Substitutions in a nanobody directed at an Rha family transcriptional regulator

Target, an Rha family transcriptional regulator or one domain of it: MGNLVFIQNDQVLTDSLTVAECFGKRHADVLRDIEVQIEKLNEADQPDFVKRNFALSSYRAGTREYKKYLLTEEAFTLVAFAYVTPEAMKMKVRFIEEFKRMKEALQKQLQPKTQAEMLLMYAQQLVEQERRMKQIEEQVEVVKHRLDNIDNINTIGDPQQRLNAMIRLYALQNGLYFSKAWADFRDAFNTAYRTNLTLRMNNYKRTTGKRKITMPEYLSEVGQLEDAIRVADKLLNRGNKDVRNLWAN

Starting nanobody: QVQLVESGGGLVQAGDSLRLACAASGITFSDYAMGWFRQAPGKEREYIARISGLGFPTYYADSVKGRYTISRDNAKNTAYLQMNSLKPEDTANYYCAAAERGAGLEEEDEYAYWGQGTQVTVSS

Computed backbone of the complex, before any changes:
């Protein structure tokens, strides 16, 4: 973690936060320096240069979002031109070197390859396409089950099956893999009951000699399945509040 | 909940070295700059060093430049202060602090989170 520059949308960029940190300036001061450069460039009839080299973006700090700029090497050079202390000059050299290094790395990624290298790249692309197709197929199945499972959950009498259906619906409605949905449930249950289900299940398997047990099976065995359904219902309704309003006339 | 916990303080002799650690929890550590401050008895708390979330650059107050080294290990969510060639004047309660990205870094009011401090006493 220490990159002065990064690749985004096939461009090598830095940002105003990184400039502020590296030159020991407040971010607000760097934003002002950038905006002065943009103003002067527009006064000099260079709006296309501004569009190509400066982009407004945002970052999150704590609970709030704040603006930042993405900068090309050209934009960085104009902004940093006035930073002339010996420490700043050293840092400008590091930026120059990192922009060069990253542009060369990007060019190597796009460089023509030997026939064998091209075949390897093609094979890798095919594997990635297959992986993405599997992801799409899984997403389509999630959507199909989402539509079917909405109608079926309220008729399920078996509490274990109902819990499973609720977590599947939560996953579908929030675009989550089922493993993530079960992790969210476990975290919510652990918080609500100040417990550790993973530890409890591992201890239960060890003491009973069971090799495998699902979370719903465990919760049934220890008499907490109705507690789990309440947690799942809260999780499902919290995540679905905006969706329920879509059906209101 | 955010917590910063300093450790590694103690009693040492003039000329000795000491390494302080500041363990952070409840934040995305790499998004924060880390600073060290100290407060000697009867004095105002003073800035001594800081390190960006990137791990560089580092900055030092003149009183400690050349003797202290700030560092961080983002994988361990921990910042460090290596203090060499300690003097009795370095006796103080040492605090770590965390500032959100984009904050000015030498002023106390720019730091959002503070540790409780660890005492360093340097005898002659």
């Amino acid at each position: 973690m220490g990159n002065l520059v990064f690749i985004q949308n096939d461009q090598v960029l830095t940002d105003s936060l990184t400039v502020a940190e590296c030159f020991g300036k407040r971010h607000a001061d760097v934003l002002r320096d950038i905006e002065v450069q943009i103003e002067k460039l527009n006064e000099a009839d260079q709006p296309d240069f501004v569009k190509r080299n400066f982009a407004l973006s945002s970052y999150r700090a704590g609970t709030r979002e704040y603006k930042k700029y993405l900068l090309t090497e050209e934009a960085f050079t104009l902004v940093a031109f006035a930073y002339v202390t010996p420490e700043a000059m050293k840092m400008k050299v590091r930026f120059i070197e990192e922009f060069k290094r990253m542009k060369e790395a990007l060019q190597k990624q796009l460089q023509p390859k030997t026939q064998a290298e091209m075949l390897l790249m093609y094979a890798q692309q095919l594997v990635e396409q297959e992986r993405r197709m599997k992801q799409i197929e899984e997403q389509v199945e999630v959507v199909k089950h989402r539509l079917d499972n909405i109608d079926n959950i309220n008729t399920i009498g078996d509490p274990q099956q109902r819990l499973n259906a609720m977590i599947r619906l939560y996953a579908l409605q929030n675009g989550l893999y089922f493993s993530k949905a079960w992790a969210d449930f476990r975290d919510a249950f652990n918080t609500a009951y100040r417990t550790n289900l993973t530890l409890r299940m591992n201890n239960y398997k060890r003491t009973t000699g069971k090799r495998k047990i699902t979370m719903p099976e465990y919760l049934s065995e220890v008499g907490q399945l109705e507690d789990a359904i309440r947690v799942a219902d809260k999780l499902l309704n919290r995540g679905n509040k905006d969706v329920r309003n879509l059906w209101a006339n | 909940q955010v917590q910063l916990v300093e450790s590694g303080g103690g009693l040492v002799q003039a000329g000795d070295s000491l390494r302080l650690a500041c363990a952070a929890s409840g934040i995305t550590f790499s998004d924060y700059a880390m600073g060290w401050f100290r407060q000697a008895p009867g004095k105002e708390r003073e800035y001594i060093a800081r390190i960006s979330g990137l791990g560089f650059p580092t900055y030092y107050a003149d009183s400690v430049k050349g003797r202290y080294t700030i560092s961080r290990d983002n994988a361990k969510n921990t910042a460090y202060l290596q203090m060499n060639s300690l003097k009795p004047e370095d006796t103080a309660n040492y605090y770590c602090a965390a500032a959100e990205r984009g904050a000015g870094l030498e002023e106390e009011d720019e730091y959002a989170y503070w540790g409780q401090g660890t005492q360093v006493t340097v005898s002659s």

Numbering is sequential along each chain, and substitutions are always in the binder. The site combines helical target residues, including Leu17, Glu21, Cys22, His27, Met91 and Arg94, with loops at the N-terminus and from Gly24 to Arg26. The binder meets it through its CDR2 and CDR3 loops. All structures and effects described here are computed, not measured. The starting nanobody is the first lead.

Candidate 1. R50N in CDR2 is predicted to impair binding severely. Arg50 only grazes target Gly24, yet with the shorter, neutral asparagine no reliable pose emerges. So faint a contact does not explain the loss.

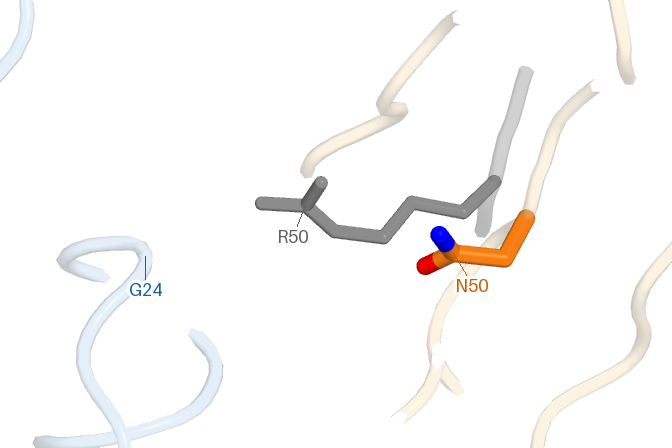
R50N near target Gly24, with the old side chain gray, the new one orange and target residues blue. In every panel, a dashed line is a polar contact in that particular model; the text counts only contacts that most of the models share.

Candidate 2. Y59S in CDR2 lowers predicted affinity. Tyr59 lies against target Gly24 and hydrogen-bonds to its backbone, whereas the serine variant has no dependable placement. Serine keeps a hydroxyl but probably lacks the reach and packing surface of the ring.

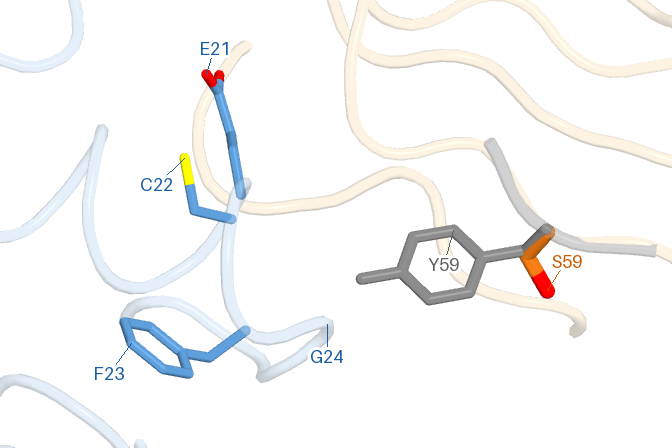
Y59S overlaid on the earlier pose, with target Glu21, Cys22, Phe23 and Gly24.

Candidate 3. S30M in CDR1, with S52N and Y59W in CDR2, comes out far behind in the prediction. The serines only brush target Met1 and Glu21, respectively, and the variant's pose is uncertain. Tryptophan lacks the tyrosine hydroxyl and may fit poorly at Gly24, but its effect is not isolated.

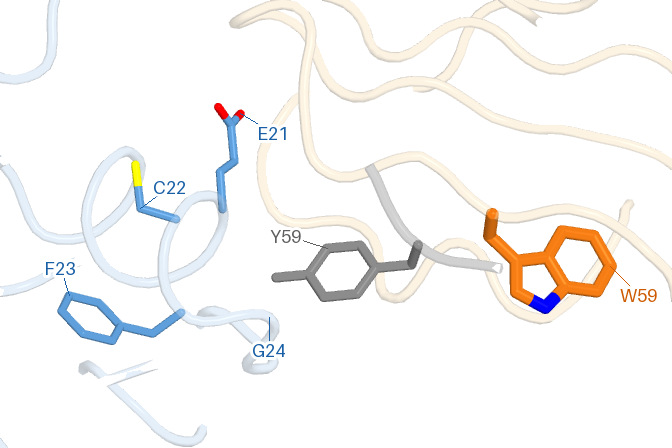
Y59W beside target Glu21, Cys22, Phe23 and Gly24.

Candidate 4. R101Y in CDR3 is predicted to weaken binding greatly. Arg101 rests on target Leu17 and Glu21 and forms a salt bridge with the latter. Tyrosine offers bulk without positive charge, which may be why no clear pose is found.

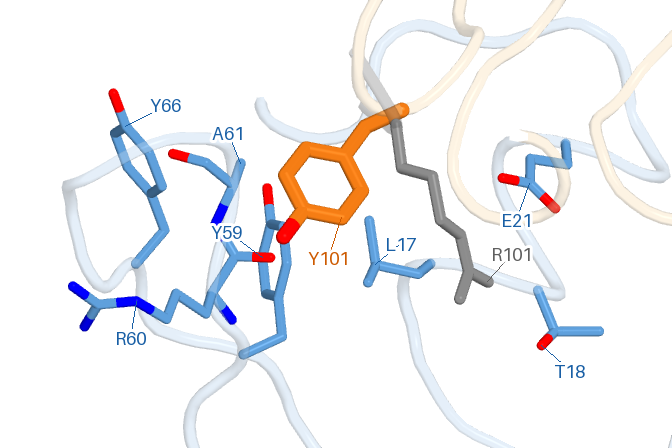
R101Y overlaid on the earlier pose, with target residues including Leu17, Thr18 and Glu21.

Candidate 5. With R50G and S52L in CDR2, predicted affinity is much lower. The original residues lightly touch target Gly24 and Glu21, respectively, and the variant cannot be placed reliably. Replacing Arg50 alone was already costly, so the contribution of leucine is unknown.

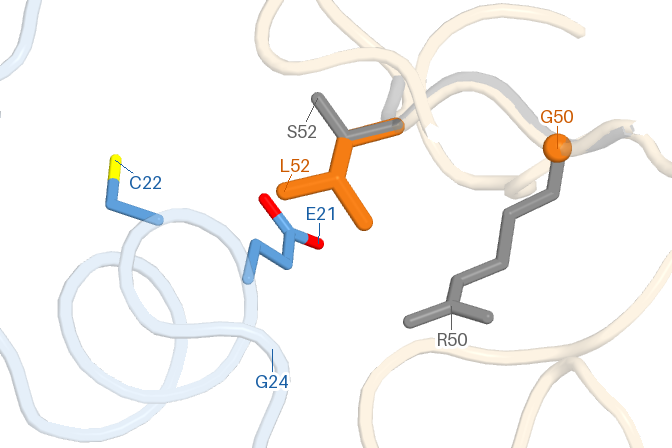
S52L and R50G overlaid on the earlier pose, with target Glu21, Cys22 and Gly24.

Candidate 6. L105I in CDR3 is predicted to improve binding. Leu105 has no persistent target contact, while isoleucine settles against target Gly24. Branching closer to the backbone may suit the flat surface that glycine leaves exposed. This becomes the current lead.

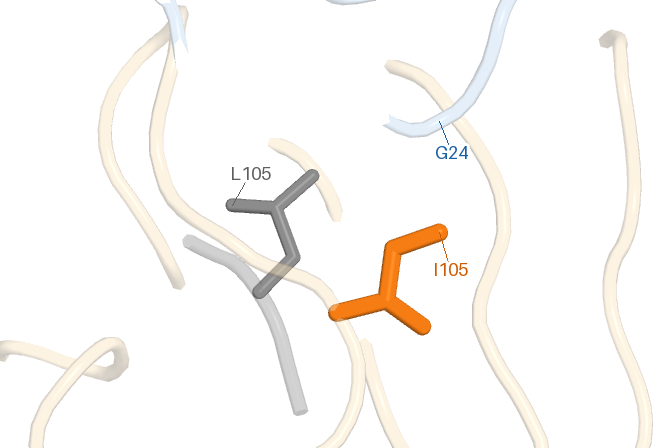
L105I next to target Gly24.

Candidate 7. S52T in CDR2, with E107D and E108P in CDR3, comes out ahead in the prediction. Threonine grazes target Glu21 as serine did, positions 107 and 108 make no lasting contact before or after, and binder Phe56 loses its packing on target Leu4. The contacts do not explain the gain, and all three substitutions are carried forward.

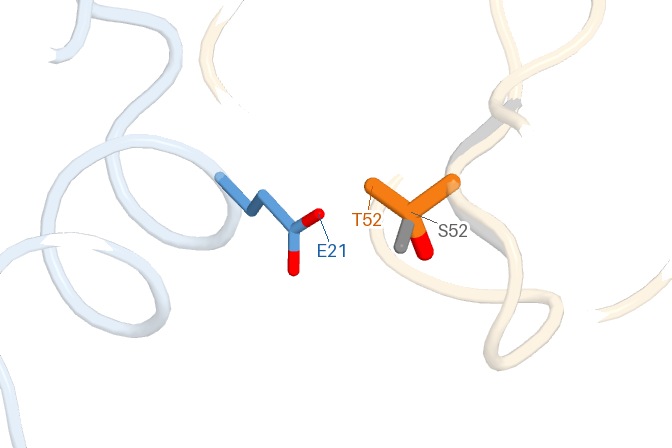
S52T near target Glu21, with the old binder overlaid on the new pose.

Candidate 8. The reversion I105L is predicted to weaken binding. Leucine here extends the packing from target Gly24 to Lys25 and Arg26, and binder Phe56 regains target Leu4. Broader contact is therefore no guide to the outcome, and Ile105, preferred in both backgrounds, stays.

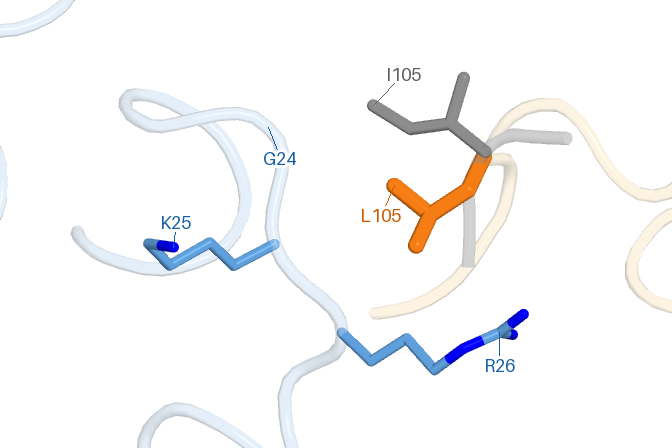
I105L with target Gly24, Lys25 and Arg26.

Candidate 9. L54F and F56S in CDR2, with G102P in CDR3, sharply reduce predicted affinity. In the current lead, Leu54 lies on target Gly2, Phe56 on Met91 and Arg94, and Gly102 makes a backbone-to-backbone hydrogen bond with His27. The variant has no trustworthy pose. Serine removes the aromatic surface and proline lacks a backbone NH, so several causes are plausible.

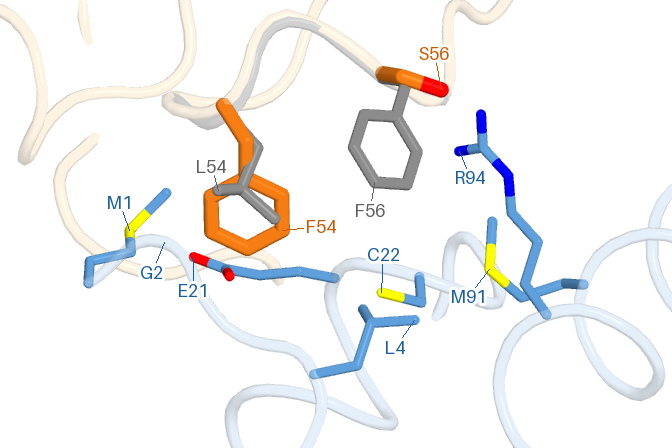
L54F and F56S overlaid on the earlier pose, with target residues including Gly2, Met91 and Arg94.

Candidate 10. A103R and D109A in CDR3 are predicted to strengthen binding. Position 103 loses a faint contact with target Arg26, and position 109 has no steady contact in either form. The pose shifts and binder Phe56 returns to target Leu4, suggesting an indirect benefit. Both substitutions enter the current lead.

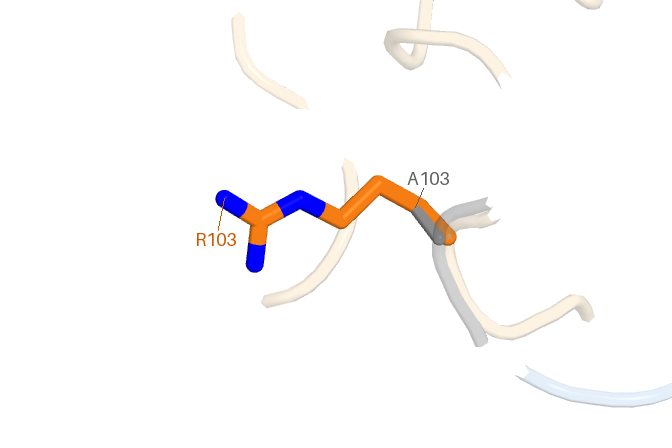
A103R, with no target residue close enough to be drawn.

Candidate 11. R101Q is predicted to impair binding heavily. Arg101 now hydrogen-bonds to target Thr18, besides packing on Leu17 and pairing with Glu21. Neutral glutamine, like tyrosine, yields no reliable pose, which points to a need for arginine's charge and reach.

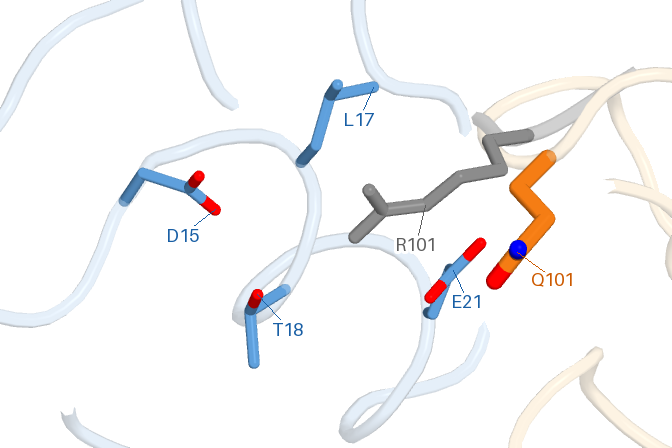
R101Q overlaid on the earlier pose, with target Asp15, Leu17, Thr18 and Glu21.

Candidate 12. F56Q with G102T falls far behind in the prediction. Phe56 covers target Leu4 and Arg94, and Gly102 bonds to the His27 backbone, but the variant's placement is unresolved. A polar amide may suit the nonpolar patch poorly, or threonine may crowd the backbone pairing.

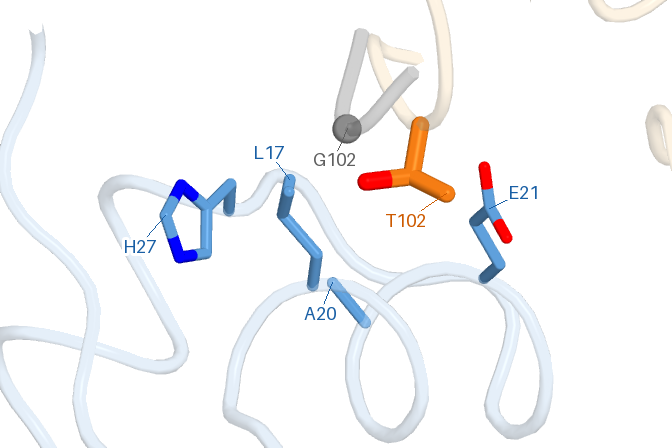
G102T overlaid on the earlier pose, with target Leu17, Ala20, Glu21 and His27.

Candidate 13. For Y59R, predicted affinity is far lower. In the current lead, Tyr59 hydrogen-bonds to the backbone of target Glu21, Cys22 and Gly24. Arginine merely skims Cys22, Phe23 and Gly24, the pose moves, and binder Arg101 loses its bond to target Thr18. Together with the serine and tryptophan variants, this suggests that the site needs a hydroxyl held on a rigid ring.

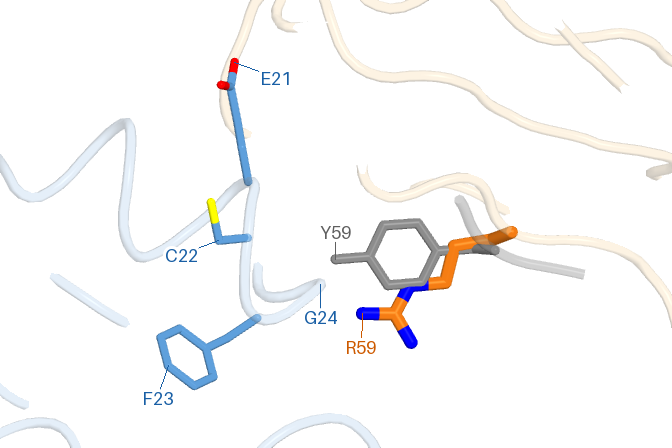
Y59R beside target Glu21, Cys22, Phe23 and Gly24.

Candidate 14. E100P in CDR3 is predicted to weaken binding. A marginal contact with target Ala61 disappears and the pose shifts. Binder Arg101 loses its bond to target Thr18, and binder Ile105 moves from target Gly24 to Arg26. Proline's constrained backbone probably disturbs the neighbouring loop residues.

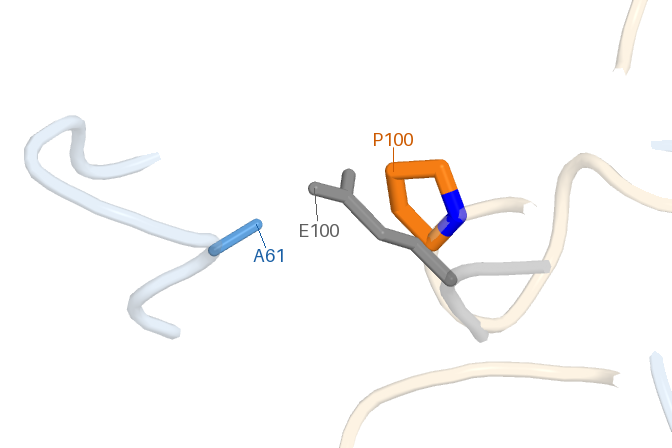
E100P near target Ala61.

Candidate 15. T52S with D107L comes out well behind in the prediction, a large loss. Thr52 now packs against target Glu21, which serine scarcely reaches, and binder Arg101 again loses target Thr18. Position 107 stays without steady contact. The threonine methyl may matter, although an indirect effect of leucine cannot be excluded.

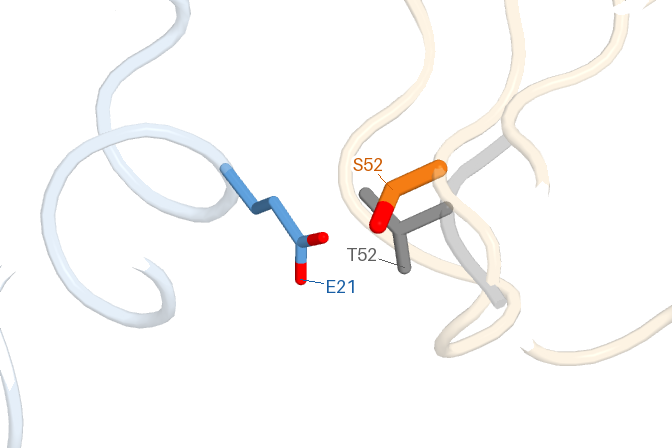
T52S next to target Glu21.

Candidate 16. G53A in CDR2 raises predicted affinity. Glycine has no stable contact, while alanine just reaches target Glu21 and the pose shifts. The added methyl may help as much by restraining the loop as by touching the target. Ala53 joins the current lead.

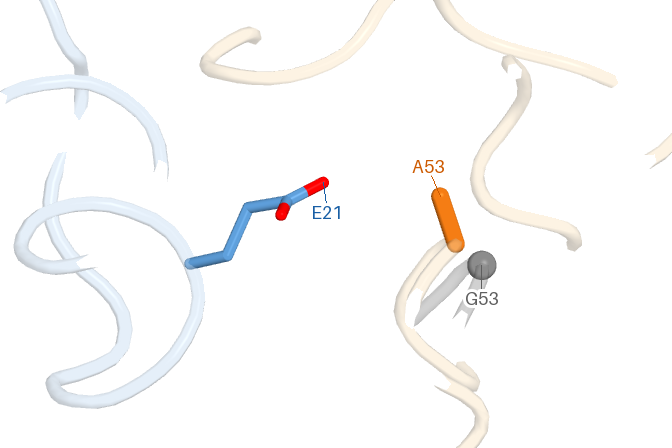
G53A near target Glu21.

Candidate 17. T52S, G102N and G104H together are predicted to impair binding strongly. In the current lead, Thr52 rests on target Glu21, Gly102 bonds to the His27 backbone, and Gly104 in CDR3 brushes Arg26. No clear pose remains. Side chains replacing the glycines may obstruct this close approach, but no single substitution can be blamed.

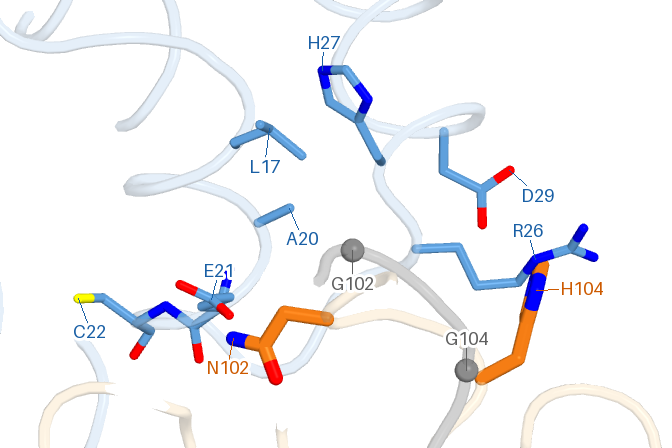
G102N and G104H overlaid on the earlier pose, with target residues including Glu21, Arg26 and His27.

The best design is candidate 16, carrying S52T, G53A, A103R, L105I, E107D, E108P and D109A. Its interface is modelled with confidence, and its predicted binding is far stronger than that of the starting nanobody.

Final sequence: QVQLVESGGGLVQAGDSLRLACAASGITFSDYAMGWFRQAPGKEREYIARITALGFPTYYADSVKGRYTISRDNAKNTAYLQMNSLKPEDTANYYCAAAERGRGIEDPAEYAYWGQGTQVTVSS

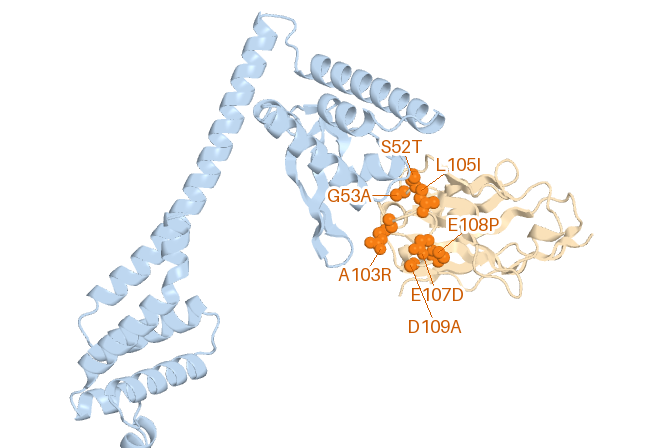
The final complex, with the target pale blue, the binder pale orange and side chains that differ from the start as orange spheres.

Against this target, the predictions favor a long, positive side chain at binder position 101, where arginine engages target Leu17, Thr18 and Glu21, and tyrosine at 59 to bond with the target backbone around Gly24. They also favor beta-branched isoleucine at 105 against target Gly24, alanine at 53 and, less certainly, threonine at 52 against target Glu21.

The modelled interface further uses nonpolar rings, with binder Phe56 on target Leu4, Met91 and Arg94, and binder Pro57 on target Cys22 and Met91. Binder Gly102 pairs with the target His27 backbone, and acidic binder Glu110 with target Arg26. Positions 56 and 102 were changed only in combinations, all unfavorable, while 57 and 110 were never varied.

The predictions argue against replacing binder Arg50, Tyr59 or Arg101, against proline at 100 and, more tentatively, against polar residues at 56 or any side chain at 102.